Designing a minibinder against 2,4-dihydroxyhept-2-ene-1,7-dioic acid aldolase

The target is 2,4-dihydroxyhept-2-ene-1,7-dioic acid aldolase from Rhodospirillales.

Target sequence: MFTTKGSVKTEKAAKYLVQLCKHFAHKVEVDLGETQANVAFPMGPCIITADDDRLTFDGQSHKPEGIESMKGVIISHLDKFAWREVPLDYHWEDGETPD

Starting minibinder: SLSRDERALLRLIVKVFRENREGAREYRSDFIDSGNEAYRAVIYDDIVFMVENALEDSPEERREFARLVERLSREEFLRVAERAIRRVLSQ

The predicted pose of the binder on its target:
């Protein structure tokens, strides 16, 4: 299983979490909790977490290109919603875990 | 012709997409050019969020926008949004 852990600093993390989930729920299964959501992207699941000062993304995929596609989907949507904060400073830490 | 409410909404949406032309191009592609009816609810929610976010520092305009969202149907809103996107991208 290929993985990534992403983060971006923003004071509006909770607001963006809700909007990202609202958007994606029209397309895929989303389980939104209070500060965290599980989004079932086609290339693999992603857990999105909102803290006071950041969003974090814990993604998994069977293929490394699925991880890159997931990053692209996240970045394009968050940049659109947060256009006044662009460029956002995304940090990604890729890895692998046993299936 | 546009109603008074529709003209007020048009001004607010144009204001947002003039600042976010990349977002306008994406919605033109996904919403307008594709004709994908499944995306209409998604586009509505997205544009509502973007306008509210853009008006964060203007309580008066934010209240005006809230009234417009309440009074206009989703279909009327989306027709105005399409006109706004086309206007911004034609300039």
């Amino acid at each position: 299983m290929f993985t990534t852990k992403g983060s971006v600093k923003t004071e509006k993390a909770a607001k963006y979490l809700v909007q990202l989930c609202k958007h994606f729920a029209h397309k895929v299964e989303v389980d939104l909790g209070e500060t965290q959501a599980n989004v079932a992207f086609p290339m693999g699941p992603c857990i999105i977490t909102a803290d006071d000062d950041r969003l974090t993304f814990d993604g998994q995929s069977h293929k490394p290109e699925g991880i890159e596609s997931m990053k692209g989907v996240i970045i394009s949507h968050l940049d659109k919603f947060a256009w006044r904060e662009v460029p956002l400073d995304y940090h990604w830490e890729d890895g692998e875990t046993p299936d | 012709s546009l109603s008074r409410d529709e003209r007020a909404l048009l001004r607010l949406i144009v204001k947002v997409f003039r600042e976010n032309r990349e977002g306008a191009r994406e919605y033109r592609s996904d919403f307008i050019d594709s004709g994908n009816e499944a995306y209409r609810a998604v586009i509505y929610d997205d544009i509502v969020f973007m306008v509210e976010n853009a008006l964060e520092d203007s309580p008066e305009e934010r209240r005006e926008f809230a009234r417009l969202v309440e009074r206009l149907s989703r279909e009327e809103f989306l027709r105005v949004a399409e006109r706004a996107i086309r206007r911004v991208l034609s300039q």

All structures and outcomes described here are predictions from a structural model, plausible but untested by experiment.

1. Y27F removes the hydroxyl from binder Tyr27, a helix 2 residue resting against target Lys80. Predicted binding is improved, and this variant becomes the template, the design on which further mutations are made. Phe27 keeps the Lys80 contact, suggesting that the ring alone suits the lysine's hydrocarbon stem. Binder Asn53 and Ala54 lose some interactions, however, so the contacts do not readily explain the gain.

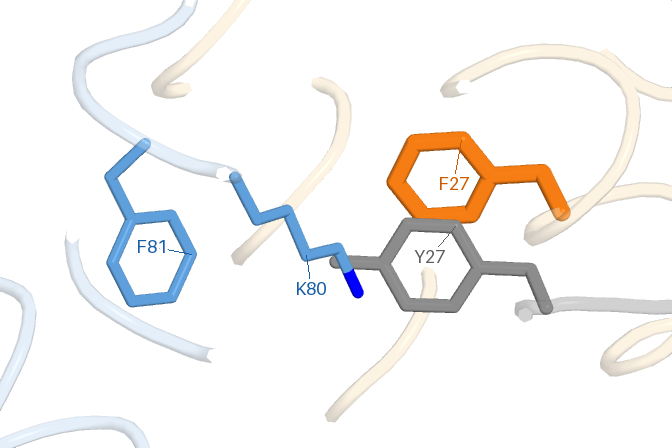
Y27F beside target Lys80 and Phe81, with the old side chain in gray, the new one in orange and target residues in blue. Only one of the repeated predictions is pictured each time, with dashes for its possible hydrogen bonds; the text counts only contacts that most of the models share.

2. A54Y puts a large ring in helix 3, where binder Ala54 only grazes target Trp83 and Arg84. Predicted affinity decreases sharply. Tyr54 lies against both residues and forms a backbone hydrogen bond to Arg84, but binder Asp46 and Met50 let go of target Lys80. The bulk may shift the interface in a way that the added contacts cannot repay.

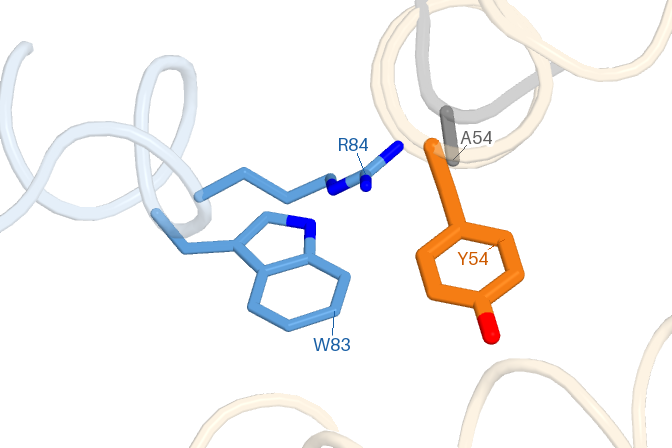
A54Y with target Trp83 and Arg84.

3. M50I replaces binder Met50, which touches target Lys80 from helix 3, with a branched side chain. The mutation is predicted to be beneficial and joins the template. Ile50 reaches target Phe81 as well as Lys80, and binder Asp30 gains a salt bridge to Lys80. The stiffer isoleucine probably fits this hydrophobic patch more snugly.

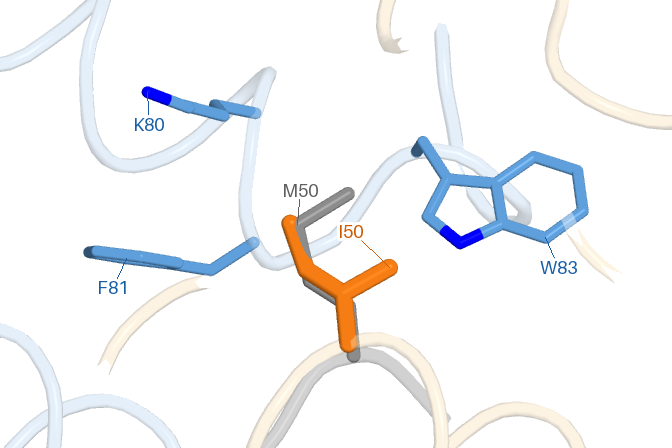
M50I among target Lys80, Phe81 and Trp83.

4. E26S shortens binder Glu26 in helix 2, now only in slight contact with target Lys80. Predicted binding is essentially unchanged, so the template stays. Ser26 hydrogen-bonds to Lys80 while binder Asp46 loses its salt bridge to that lysine, and the two effects may cancel.

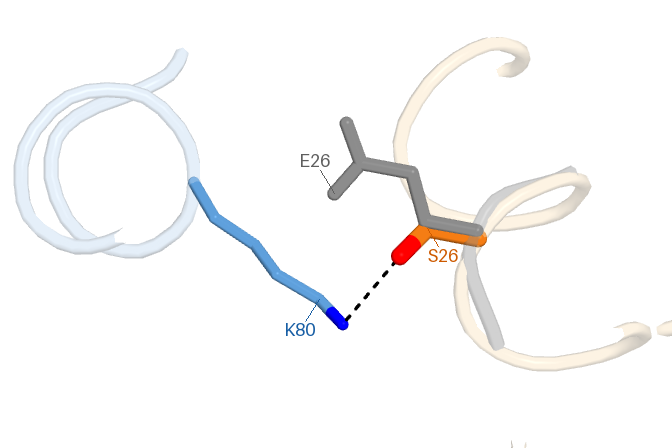
E26S next to target Lys80.

5. A38S adds a hydroxyl to binder Ala38, which brushes target His26 from helix 3. The change is predicted to be neutral and is not kept. Ser38 finds no lasting partner on the target, consistent with a position on the rim of the interface.

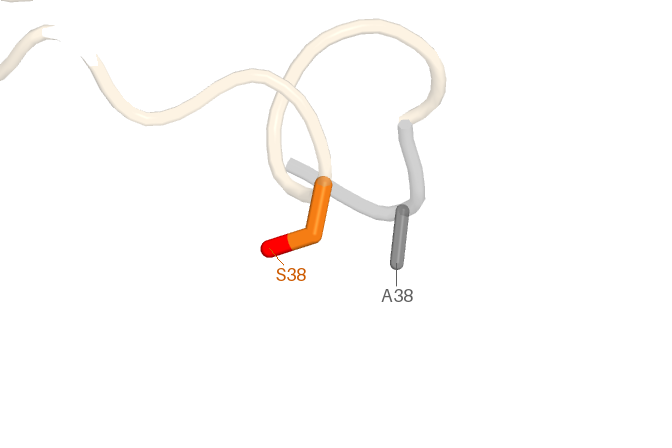
A38S, with no target residue near enough to draw.

6. E26S/A38S combines the two serines, replacing binder residues that lightly touch target Lys80 and His26, respectively. Predicted affinity holds about level, and the template is retained. Ser26 again bonds to Lys80 as binder Asp46 loses its salt bridge, while Ser38 stays unengaged. Neither mutation appears to help the other.

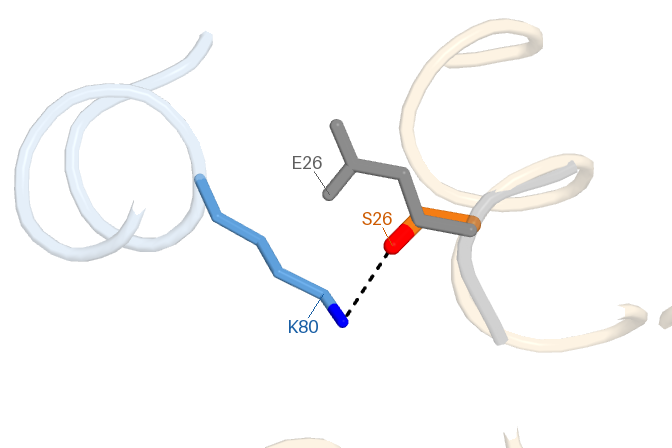
E26S in the double variant, with target Lys80.

7. A38S/V42A changes binder Ala38, at the edge of target His26, and trims Val42, which sits against target His23 and His26 from helix 3. The pair is predicted to be neutral and is set aside. Ser38 now hydrogen-bonds to the His26 backbone, and Ala42 touches only His26. Binder Tyr39 and Asp46 settle against target Lys27 and His23, respectively, though Asp46 loses its Lys80 salt bridge. The smaller side chain may let the helix resettle with no net gain.

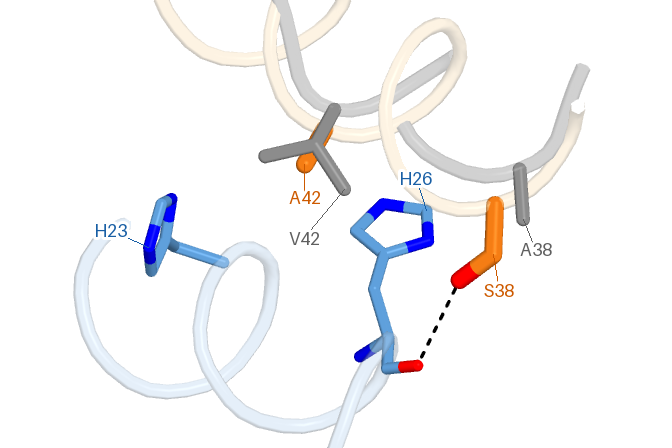
V42A and A38S facing target His23 and His26.

8. N53M swaps binder Asn53, which hydrogen-bonds to target Lys12 and Lys15 from helix 3, for a nonpolar residue. With predicted binding about the same, the template keeps asparagine. Met53 lies along both lysines and target Tyr16, so hydrophobic contact seems to make up for the lost bonds.

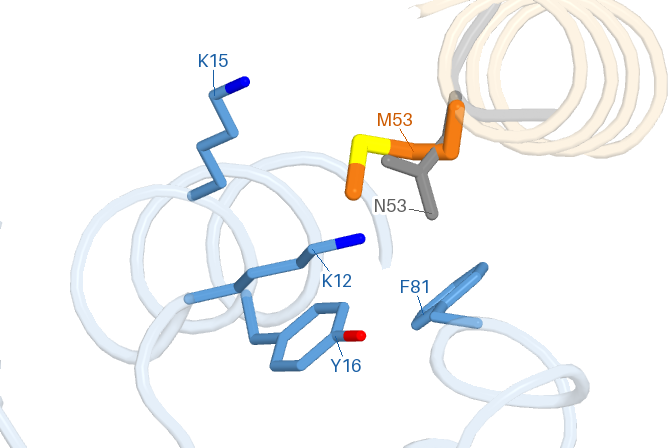
N53M with target Lys12, Lys15, Tyr16 and Phe81.

9. V42F/I50E enlarges binder Val42, which contacts target His23 and His26, and puts a charge in place of Ile50, which contacts target Lys80 and Phe81. The variant is predicted to be strongly deleterious, and no reliable bound arrangement emerges. Phenylalanine may crowd the histidines, or glutamate may be costly to bury beside Phe81, but their effects cannot be separated.

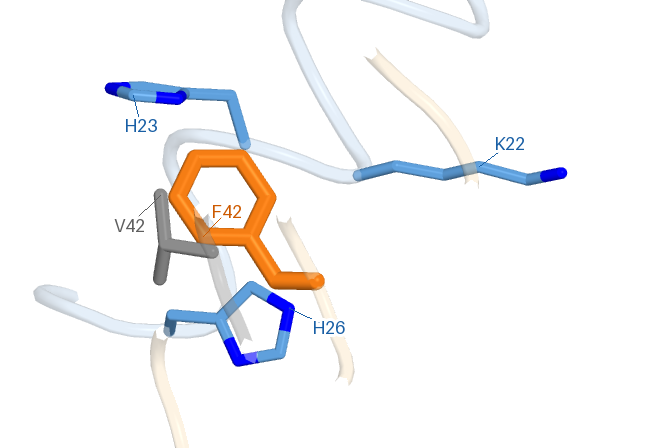
V42F near target Lys22, His23 and His26.

10. D46L/N53Y alters two polar residues in binder helix 3. Asp46 hydrogen-bonds to target Gln19 and His23, pairs with Lys80 and touches Phe81, while Asn53 bonds to target Lys12 and Lys15. Predicted binding is greatly reduced, and the binder cannot be placed with confidence. Since position 53 tolerates methionine, losing the Asp46 network is a likely cause, although the bulkier tyrosine could also contribute.

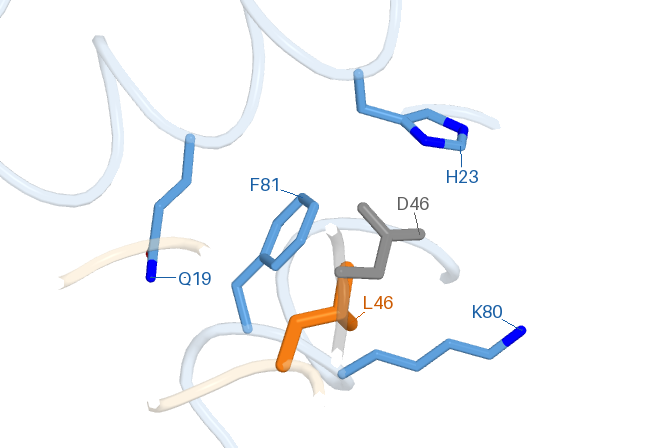
D46L surrounded by target Gln19, His23, Lys80 and Phe81.

11. A8V/E26S/D33R/V42A spans three binder helices. Ala8 and Asp33 have no stable target contact, Glu26 skims target Lys80, and Val42 leans on target His23 and His26. Predicted affinity increases, and all four mutations enter the template. Ser26 touches and hydrogen-bonds to Lys80, Ala42 keeps His26, and binder Tyr39 and Asp46 rearrange as in variant 7. Binder Arg62 also no longer sits near target Lys15, which may ease repulsion. E26S and V42A both appear in earlier neutral variants, so the gain could come from their pairing or from the other two mutations.

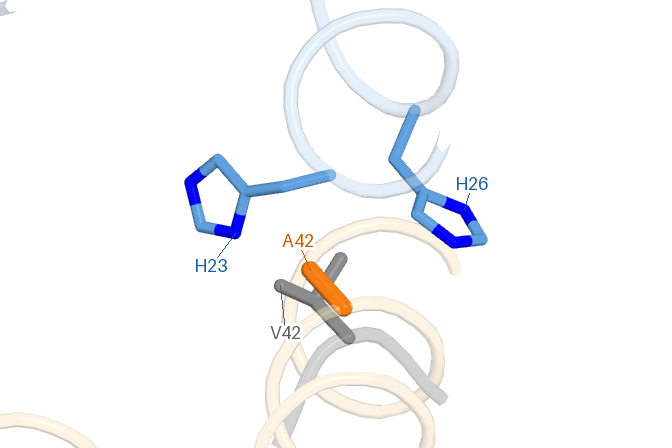
V42A beside target His23 and His26.

12. S34A/A38S mutates binder Ser34, a loop residue with no regular target partner, and Ala38, which just reaches target His26. The effect on predicted binding is negligible, and neither is adopted. Ala34 stays out of contact, while Ser38 bonds to the His26 backbone. That bond probably does little more than replace one to water.

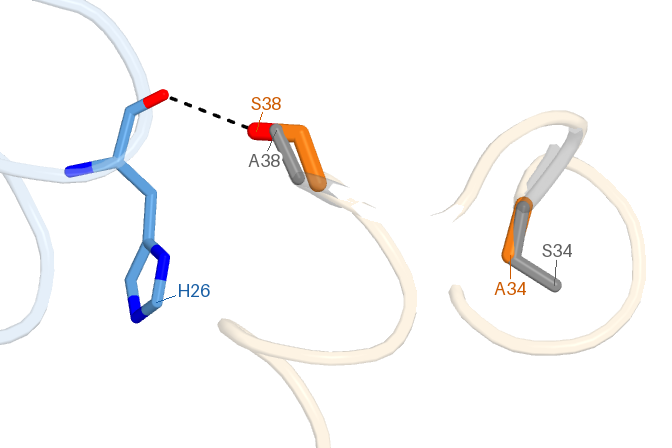
A38S and S34A, with target His26.

13. E19K/D46N removes two negative charges from the binder. Glu19 in helix 1 rests on target Trp83 and forms a salt bridge with Arg84, while Asp46 engages target Gln19, His23 and Phe81. Predicted affinity falls steeply. Lys19 keeps Trp83 but loses the salt bridge, and Asn46 preserves the hydrogen bonds to Gln19 and His23. The added positive charge likely suits this lysine-rich surface poorly, though neither mutation can be blamed alone.

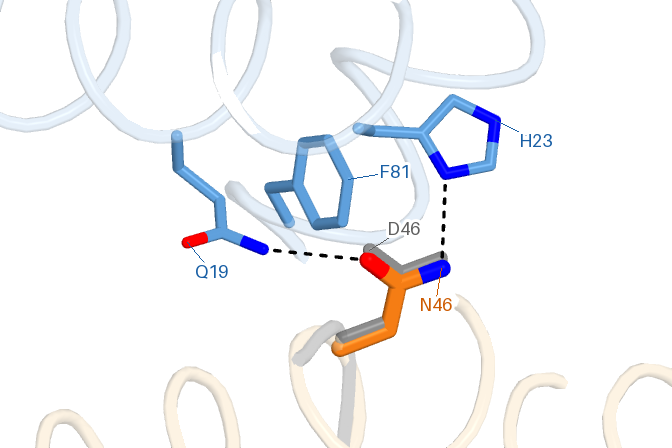
D46N with target Gln19, His23 and Phe81.

14. A41N/D45S/D46L/F49V rewrites the binding face of helix 3. Binder Ala41 touches target His26, Asp45 holds target Lys22 and His26, Asp46 bonds to target Gln19 and His23, and Phe49 nestles among target Lys15, Tyr16, Gln19 and Phe81. The set is predicted to be highly deleterious, leaving no trustworthy model of the complex. Losing two acids and a large ring plausibly strips away both polar and hydrophobic anchors. D46L is shared with variant 10, but has company both times.

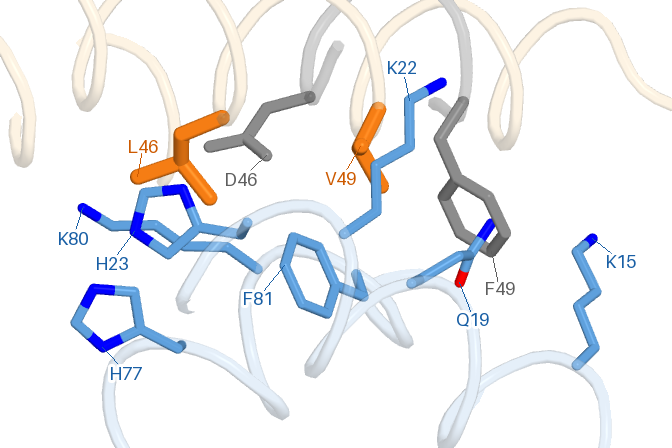
D46L and F49V with nearby target residues, including Lys15, Gln19, His23 and Phe81.

15. N20L places leucine in the binder loop after helix 1, where Asn20 lies against target Trp83. Predicted binding is markedly reduced. Leu20 still touches Trp83, so the contacts offer no explanation. Asparagine can adopt backbone shapes that leucine disfavors, and this loop may need one.

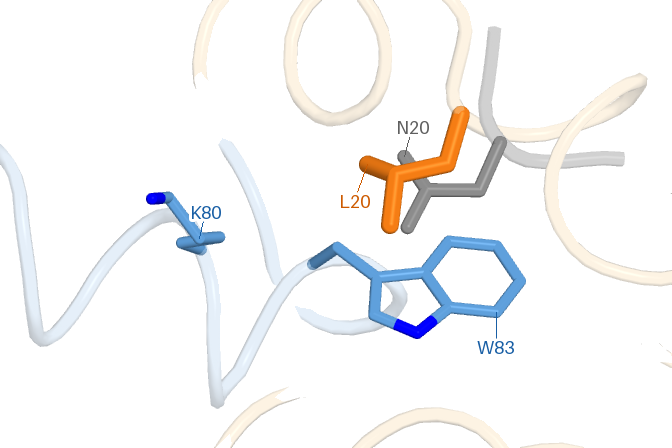
N20L near target Lys80 and Trp83.

16. Y39D/L68A replaces binder Tyr39, which meets target Lys27 from helix 3, and Leu68, a helix 4 residue with no persistent target contact. Together they are predicted to be beneficial, and both are kept. Asp39 makes only glancing contact with Lys27, and Ala68 remains off the interface. Longer-range attraction to the positive target surface could help, as could altered packing within the binder, but the contacts do not settle it.

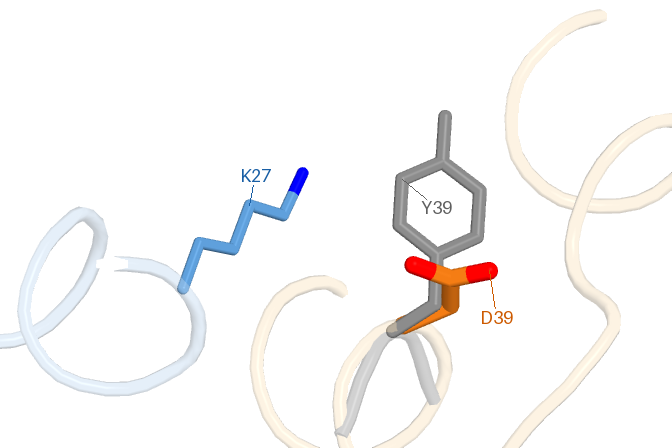
Y39D next to target Lys27.

Variant 16 is the best design overall, carrying A8V/E26S/Y27F/D33R/Y39D/V42A/M50I/L68A. Its predicted binding is much improved over the start, and its interface is modelled with confidence.

Final minibinder: SLSRDERVLLRLIVKVFRENREGARSFRSDFIRSGNEADRAAIYDDIVFIVENALEDSPEERREFARAVERLSREEFLRVAERAIRRVLSQ

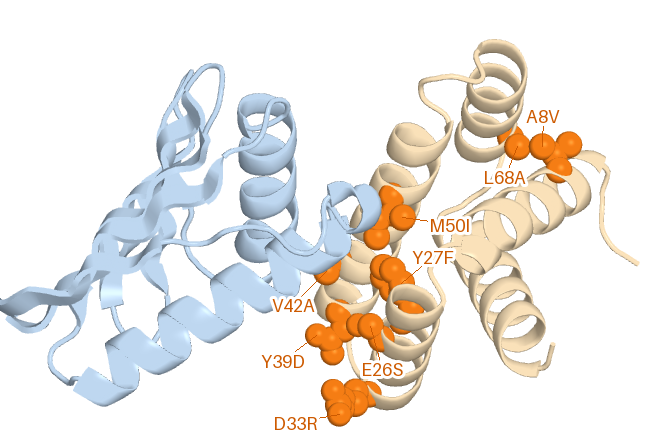
The whole final complex, with the target in pale blue, the binder in pale orange and side chains that differ from the start as orange spheres.

For this target, the predictions favor a helix that combines acidic side chains with a compact hydrophobic patch. On the binder, Asp45 pairs with target Lys22, and Asp46 bonds to target Gln19 and His23, while aromatic Phe49 and branched Ile50 cover target Phe81. Around them, binder Glu19, Asp30 and Glu56 meet the positive charges of target Arg84, Lys80 and the Lys12 and Lys15 pair, respectively. Binder Ser26 and Phe27 give Lys80 a hydrogen bond and a nonpolar surface, and alanines at 38, 41 and 42 fit against target His26. Binder position 53 accepts either asparagine or methionine.

The predictions argue against a large ring at binder position 54 and leucine in place of Asn20. With less certainty, because these mutations come in groups, they also discourage bulk at 42, charge at 50, a smaller side chain at 49, and removing the acids at 19, 45 and 46.